# Nanobody design against RhaS

A histidine near the end of a helix, flanked by a lysine and a tyrosine, is the landmark of this site on RhaS, the L-rhamnose operon regulatory protein from Bacteroidia. All structures and outcomes here come from computer prediction, and real binding may differ.

Target, possibly a single domain: MFFKKMVEVVKENINNSSFSKDDFAAAMNVSSSLLYKKVKSLTNLSPSEFIKSIRLDFSLELIQMQKYSVTEVSELSGFSSVAYFSTVFRKHYGKSPTQIF

Starting nanobody: EVQLVESGGGLVRAGGSLRLSCAASLRGFSLNSFTIGWFRQDPGKEREFVAAIHWAVSTTSYPDSVKGRFTISKDNARNAVYLQMNNLKPEDTAVYYCAVGFSFSTDPSEYDYWGQGTQVTVSS

Numbering runs sequentially along each chain, with no antibody scheme. Every swap is made in the nanobody, on the best design so far, called the incumbent.

## 1. F29L, T35K and D112E

In the starting nanobody, F29 in CDR1 rests on the target's F3 and T43, T35 grazes target H92, and D112 in CDR3 hydrogen bonds to target N44. With all three swapped, predicted binding is weaker. The model finds no reliable pose, and no single swap can be blamed.

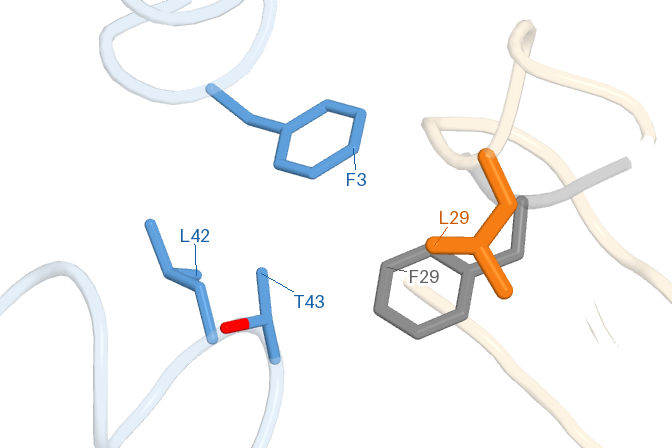
F29L beside target F3, L42 and T43, with the old side chain gray, the new one orange and target residues blue. Each close-up shows one of several predicted models, with close polar atoms joined by dashes; the description keeps to bonds found in a majority of the models.

## 2. S33D

S33 in CDR1 hydrogen bonds to the target's D57. Aspartate here makes a poorer predicted binder. Its placement is uncertain, but two carboxylates this close would probably repel.

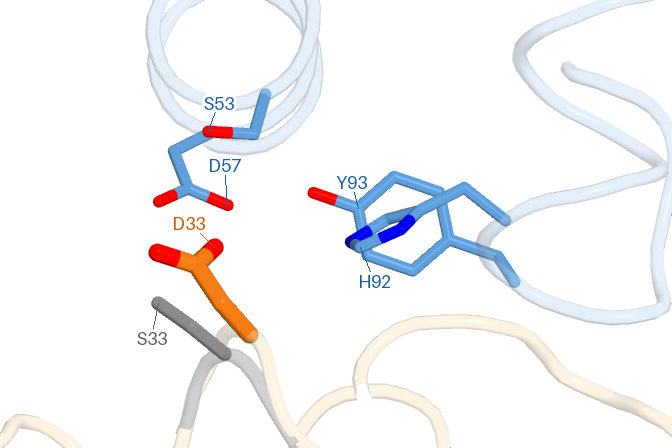
S33D laid onto the incumbent's pose, near target S53, D57, H92 and Y93.

## 3. F104D

F104 in CDR3 forms backbone hydrogen bonds with the target's K91 and H92 and lies against Y93 and G94. The swap is predicted to weaken binding. No dependable pose emerges, perhaps because a small, charged side chain cannot cover the surface the ring does.

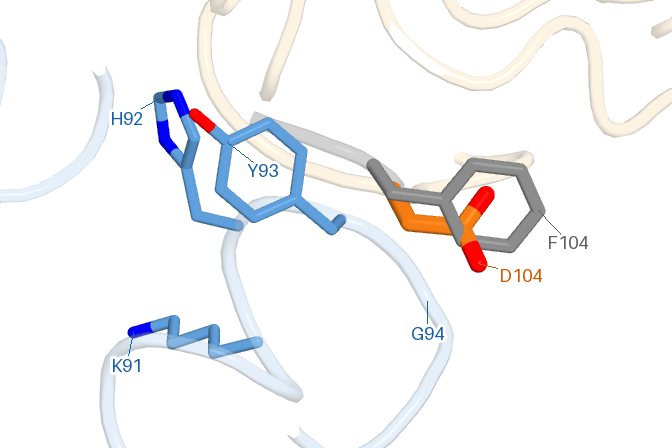
F104D with target K91, H92, Y93 and G94.

## 4. A56M

A56 in CDR2 only brushes the target's L60. Predicted binding is weaker with methionine. The model cannot place the nanobody with confidence; although methionine suits a leucine neighbor chemically, there may be no room for it.

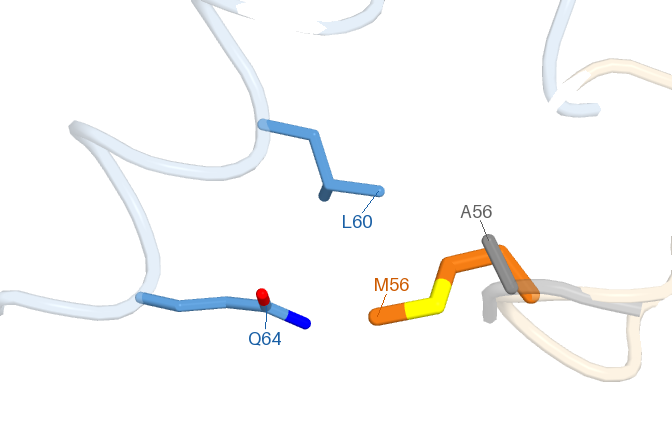
A56M near target L60 and Q64.

## 5. S33H, T59V and S103G

S33 bonds to the target's D57. T59 in CDR2 hydrogen bonds to the backbone of target Y93, and S103 in CDR3 skims target K91 and H92. This design is a poorer predicted binder, with no settled pose. Valine lacks threonine's hydroxyl and glycine loosens a loop, but the three effects cannot be separated.

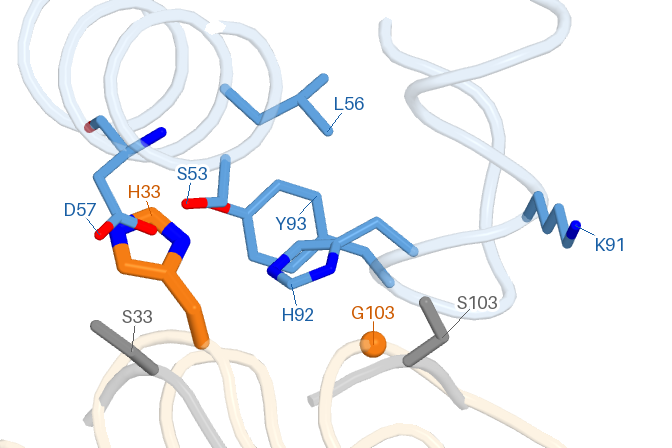
S33H and S103G laid onto the incumbent's pose, near target D57, K91, H92 and Y93.

## 6. S33H

Histidine alone now replaces the serine that bonds to the target's D57. Predicted binding is much stronger, and this design becomes the incumbent.

H33 only lightly touches target S53, D57 and H92, which does not explain so large a gain. Elsewhere, the nanobody's E1, V2 and R27 gain contacts with target N44, while D112 loses its hydrogen bond to that residue and F104 loses its bond to target H92. The benefit may come from a shift in how the nanobody sits. The setback in design 5 evidently involves T59V, S103G or both.

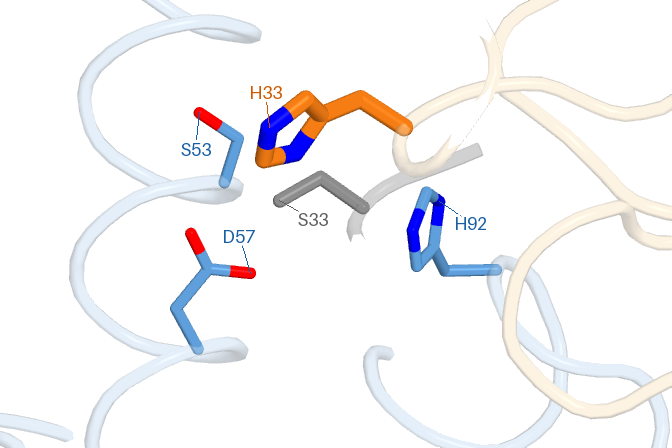
S33H with target S53, D57 and H92.

## 7. F29L

F29 now sits in a largely hydrophobic patch formed by the target's F3, T43, L45 and F50. Shrinking it to leucine is predicted to weaken binding sharply. No reliable pose remains, and one possibility is that leucine leaves the patch underfilled in this version of the loop.

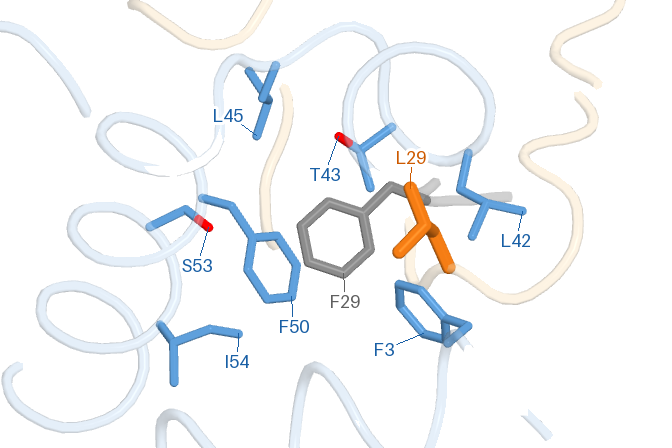
F29L among target F3, T43, L45 and F50.

## 8. I36V, H54N and S103G

I36 has no lasting target contact. H54 in CDR2 hydrogen bonds to the target's H92 and its backbone and packs against H92 and Y93, while S103 leans on target K91. The result is a far poorer predicted binder.

N54 keeps the bond to the H92 backbone and the Y93 contact, but G103 leaves K91. The nanobody's H33 gains contacts, while F102 loses its backbone bond to target H92 and its contact with S53. CDR3 may be less well seated.

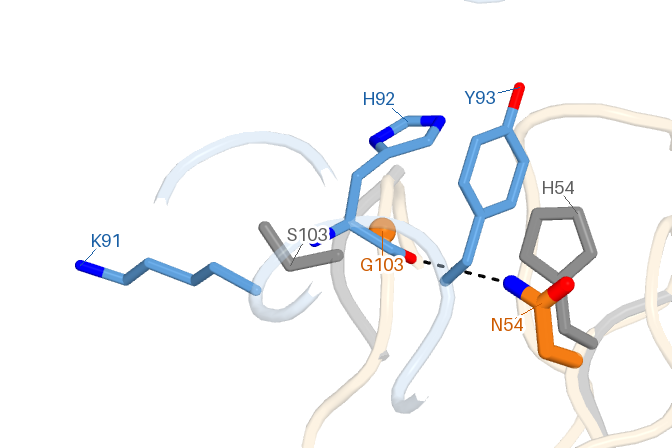
H54N and S103G with target K91, H92 and Y93.

## 9. H54N

This time the only swap is at H54, which touches the target's H92 and Y93. It is predicted to strengthen binding, and the incumbent now carries S33H and H54N.

N54 still bonds to the backbone of target H92 and touches Y93, and the nanobody's A56 now reaches Y93 too. The smaller amide plausibly lets CDR2 settle closer. This points to I36V or S103G as the trouble in design 8; S103G also appears in design 5, but is never tested alone.

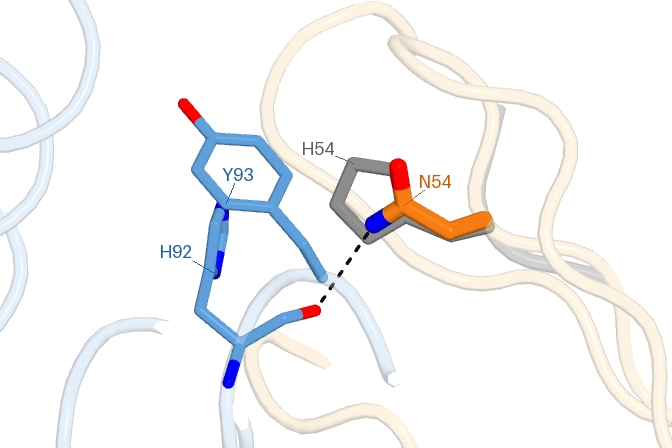
H54N with target H92 and Y93.

## 10. G28M, F29L and I36M

G28 in CDR1 just grazes the target's L42, F29 occupies the patch around target F3, and I36 has no stable contact. The combination is a better predicted binder, and all three swaps enter the incumbent.

M28 packs against target F3 and L42 and forms a backbone hydrogen bond with L42. L29 keeps all four of phenylalanine's partners, and M36 stays off the interface. The nanobody's R27 gains hydrogen bonds to target S41, and V2 takes over from E1 in bonding to target N44. Methionine may supply the bulk that leucine lacks in design 7, although no swap is isolated here.

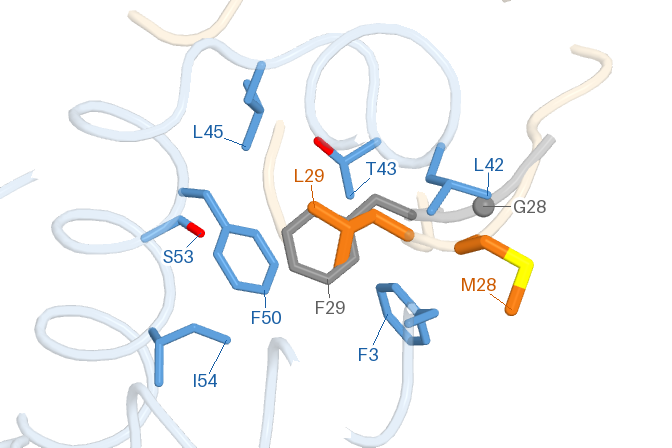
F29L and G28M with target F3, L42, T43, L45 and F50.

## 11. F104G

F104 covers the target's Y93 and G94, with backbone bonds to K91 and H92. With glycine, predicted binding is far weaker. Only the K91 bond survives, and the nanobody's A56 loses touch with target Y93. The ring probably both packs and steadies the backbone for bonding.

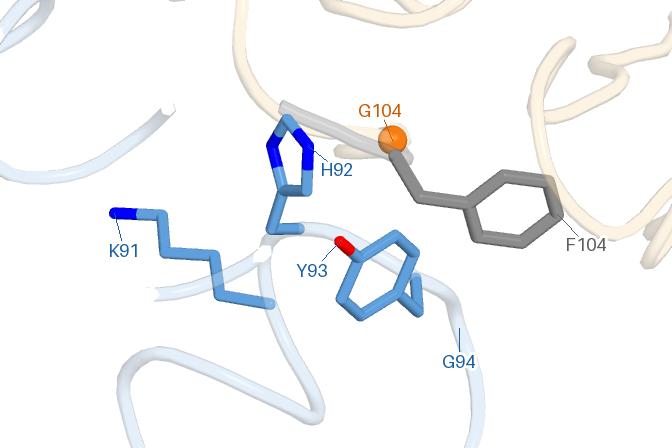
F104G with target K91, H92, Y93 and G94.

## 12. S103R

S103 rests against the target's K91. Arginine leaves predicted binding essentially unchanged, and the incumbent keeps serine. R103 still packs against K91 but brings positive charge near both that lysine and target K52, so any added packing may be offset by repulsion.

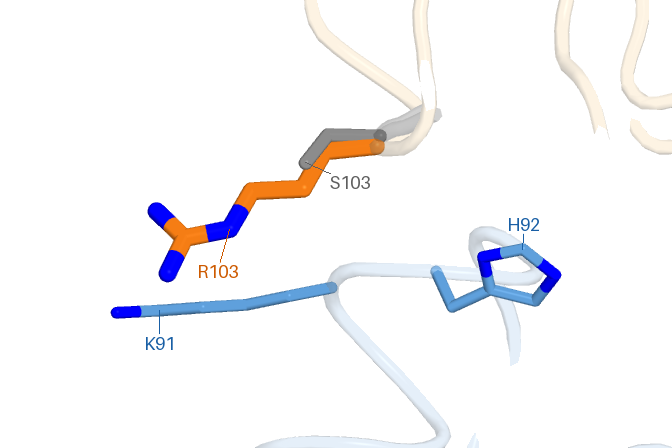
S103R with target K91 and H92.

## 13. M28T, L29F and N54R

M28 and L29 share the patch around the target's F3, and N54 bonds to the backbone of target H92. Swapping all three gives a much poorer predicted binder, without a trustworthy pose. Threonine offers less hydrophobic surface and arginine may crowd CDR2. Phenylalanine serves at position 29 in earlier incumbents, so it is a less obvious suspect.

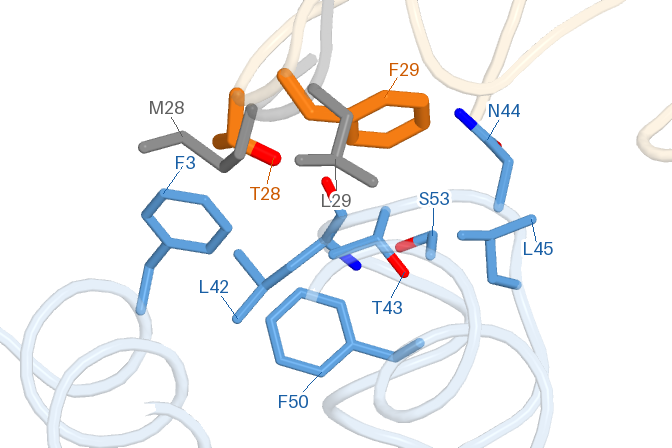
L29F and M28T laid onto the incumbent's pose, near target F3, L42, T43, L45 and F50.

## 14. M28L, F104T and Y113Q

M28 contacts the target's F3 and L42, and F104 lies along target K91 to G94. Y113 in CDR3 packs against target N44 and bonds to its backbone. Together, the swaps are predicted to weaken binding.

L28 keeps the packing but loses the backbone bond to target L42. T104 bonds to target K91 and H92 yet no longer covers Y93, and Q113 bonds to N44 without packing on it. The nanobody's V2, R27 and L29 each lose a contact too, so several small losses may add up.

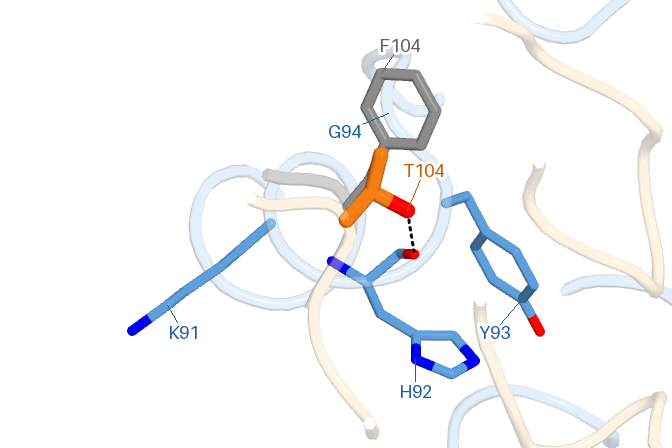
F104T with target K91, H92, Y93 and G94.

## 15. T35R

T35 in CDR1 makes only glancing contact with the target's H92. Predicted binding is much weaker with arginine, and the pose is unresolved. Lysine here is also part of the unfavorable design 1, suggesting that a long, positive side chain fits badly.

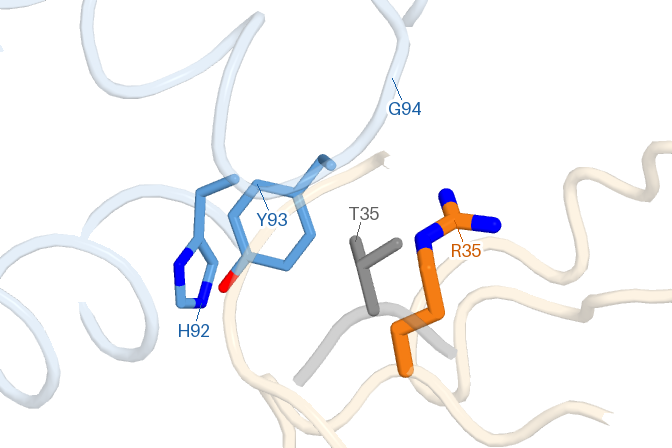
T35R near target H92, Y93 and G94.

## 16. F104D

Aspartate again replaces the ring lying on the target's Y93 and G94, now in the current incumbent. This design is a far poorer predicted binder and has no dependable pose. Nearby target lysines apparently cannot compensate for the lost packing.

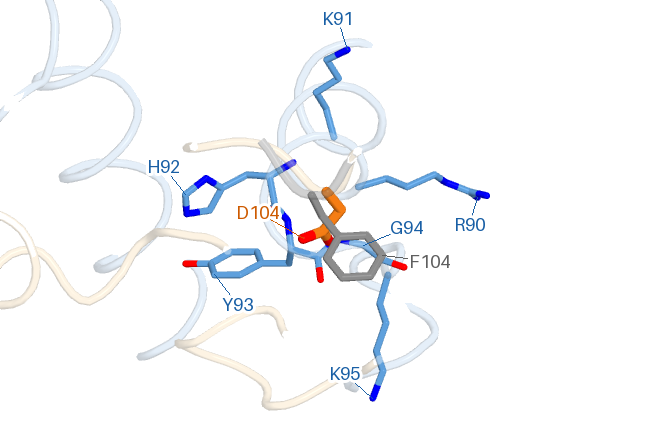
F104D laid onto the incumbent's pose, along target R90 to K95.

## 17. T59G

T59 bonds to the backbone of the target's Y93 and packs against G94 and K95. Glycine is predicted to weaken binding greatly. The model yields no firm pose, probably because both the hydroxyl and the packing surface are gone.

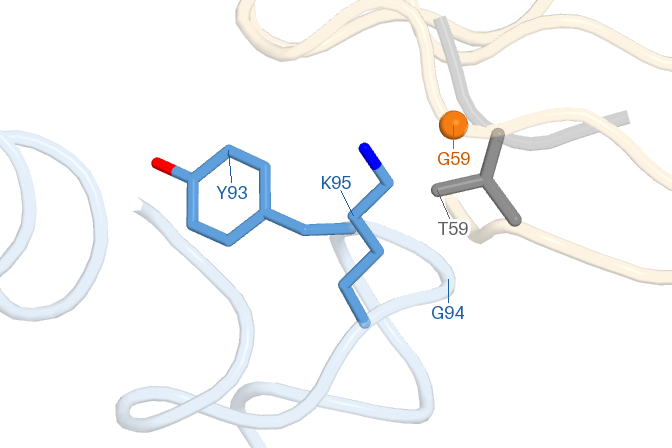
T59G with target Y93, G94 and K95.

## 18. R27I

R27 in CDR1 hydrogen bonds to the target's S41 and touches L42. Predicted binding stays about the same, and the incumbent stands. I27 makes no lasting contact, and the nanobody's M28 and Y113 lose their bonds to target L42 and N44, while H33 gains contact with target S53. These edge hydrogen bonds seem to add little.

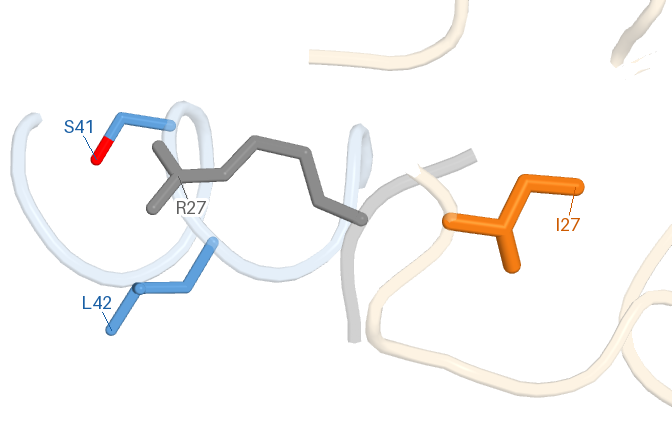
R27I with target S41 and L42.

## What the target wants

The best design is design 10, which carries G28M, F29L, S33H, I36M and H54N. It has a confidently modelled interface and is a far better predicted binder than the start.

Its sequence: EVQLVESGGGLVRAGGSLRLSCAASLRMLSLNHFTMGWFRQDPGKEREFVAAINWAVSTTSYPDSVKGRFTISKDNARNAVYLQMNNLKPEDTAVYYCAVGFSFSTDPSEYDYWGQGTQVTVSS

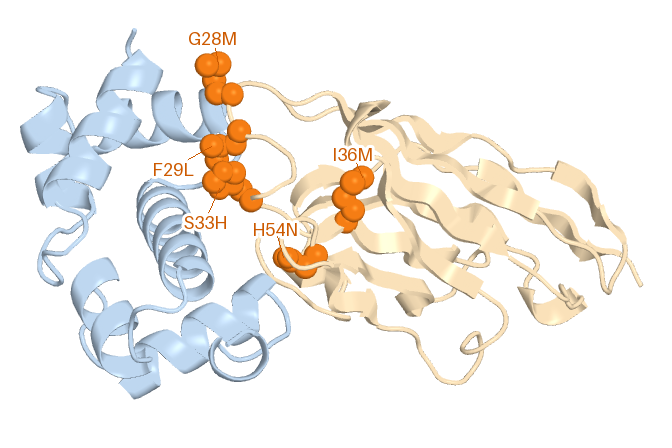
The final complex, with the target pale blue, the nanobody pale orange and the changed side chains as orange spheres.

Along the target's K91 to K95 stretch, the predictions favor backbone hydrogen bonds supported by close packing. The nanobody supplies these with an aromatic ring at 104, threonine at 59 and a compact amide at 54. Its V57 covers target L60, Y93 and I100, and F102 spans from target L45 to H92, though neither is varied.

At the target patch of F3, L42, L45 and F50, the predictions favor hydrophobic bulk from nanobody positions 28 and 29, with leucine at 29 succeeding only alongside M28 and M36. Histidine is favored at 33, despite little direct contact. Position 27 tolerates isoleucine, and 103 tolerates arginine.

The predictions argue against aspartate at nanobody position 33 or 104, glycine at 59 or 104 and possibly 103, and long side chains at 35 or 56.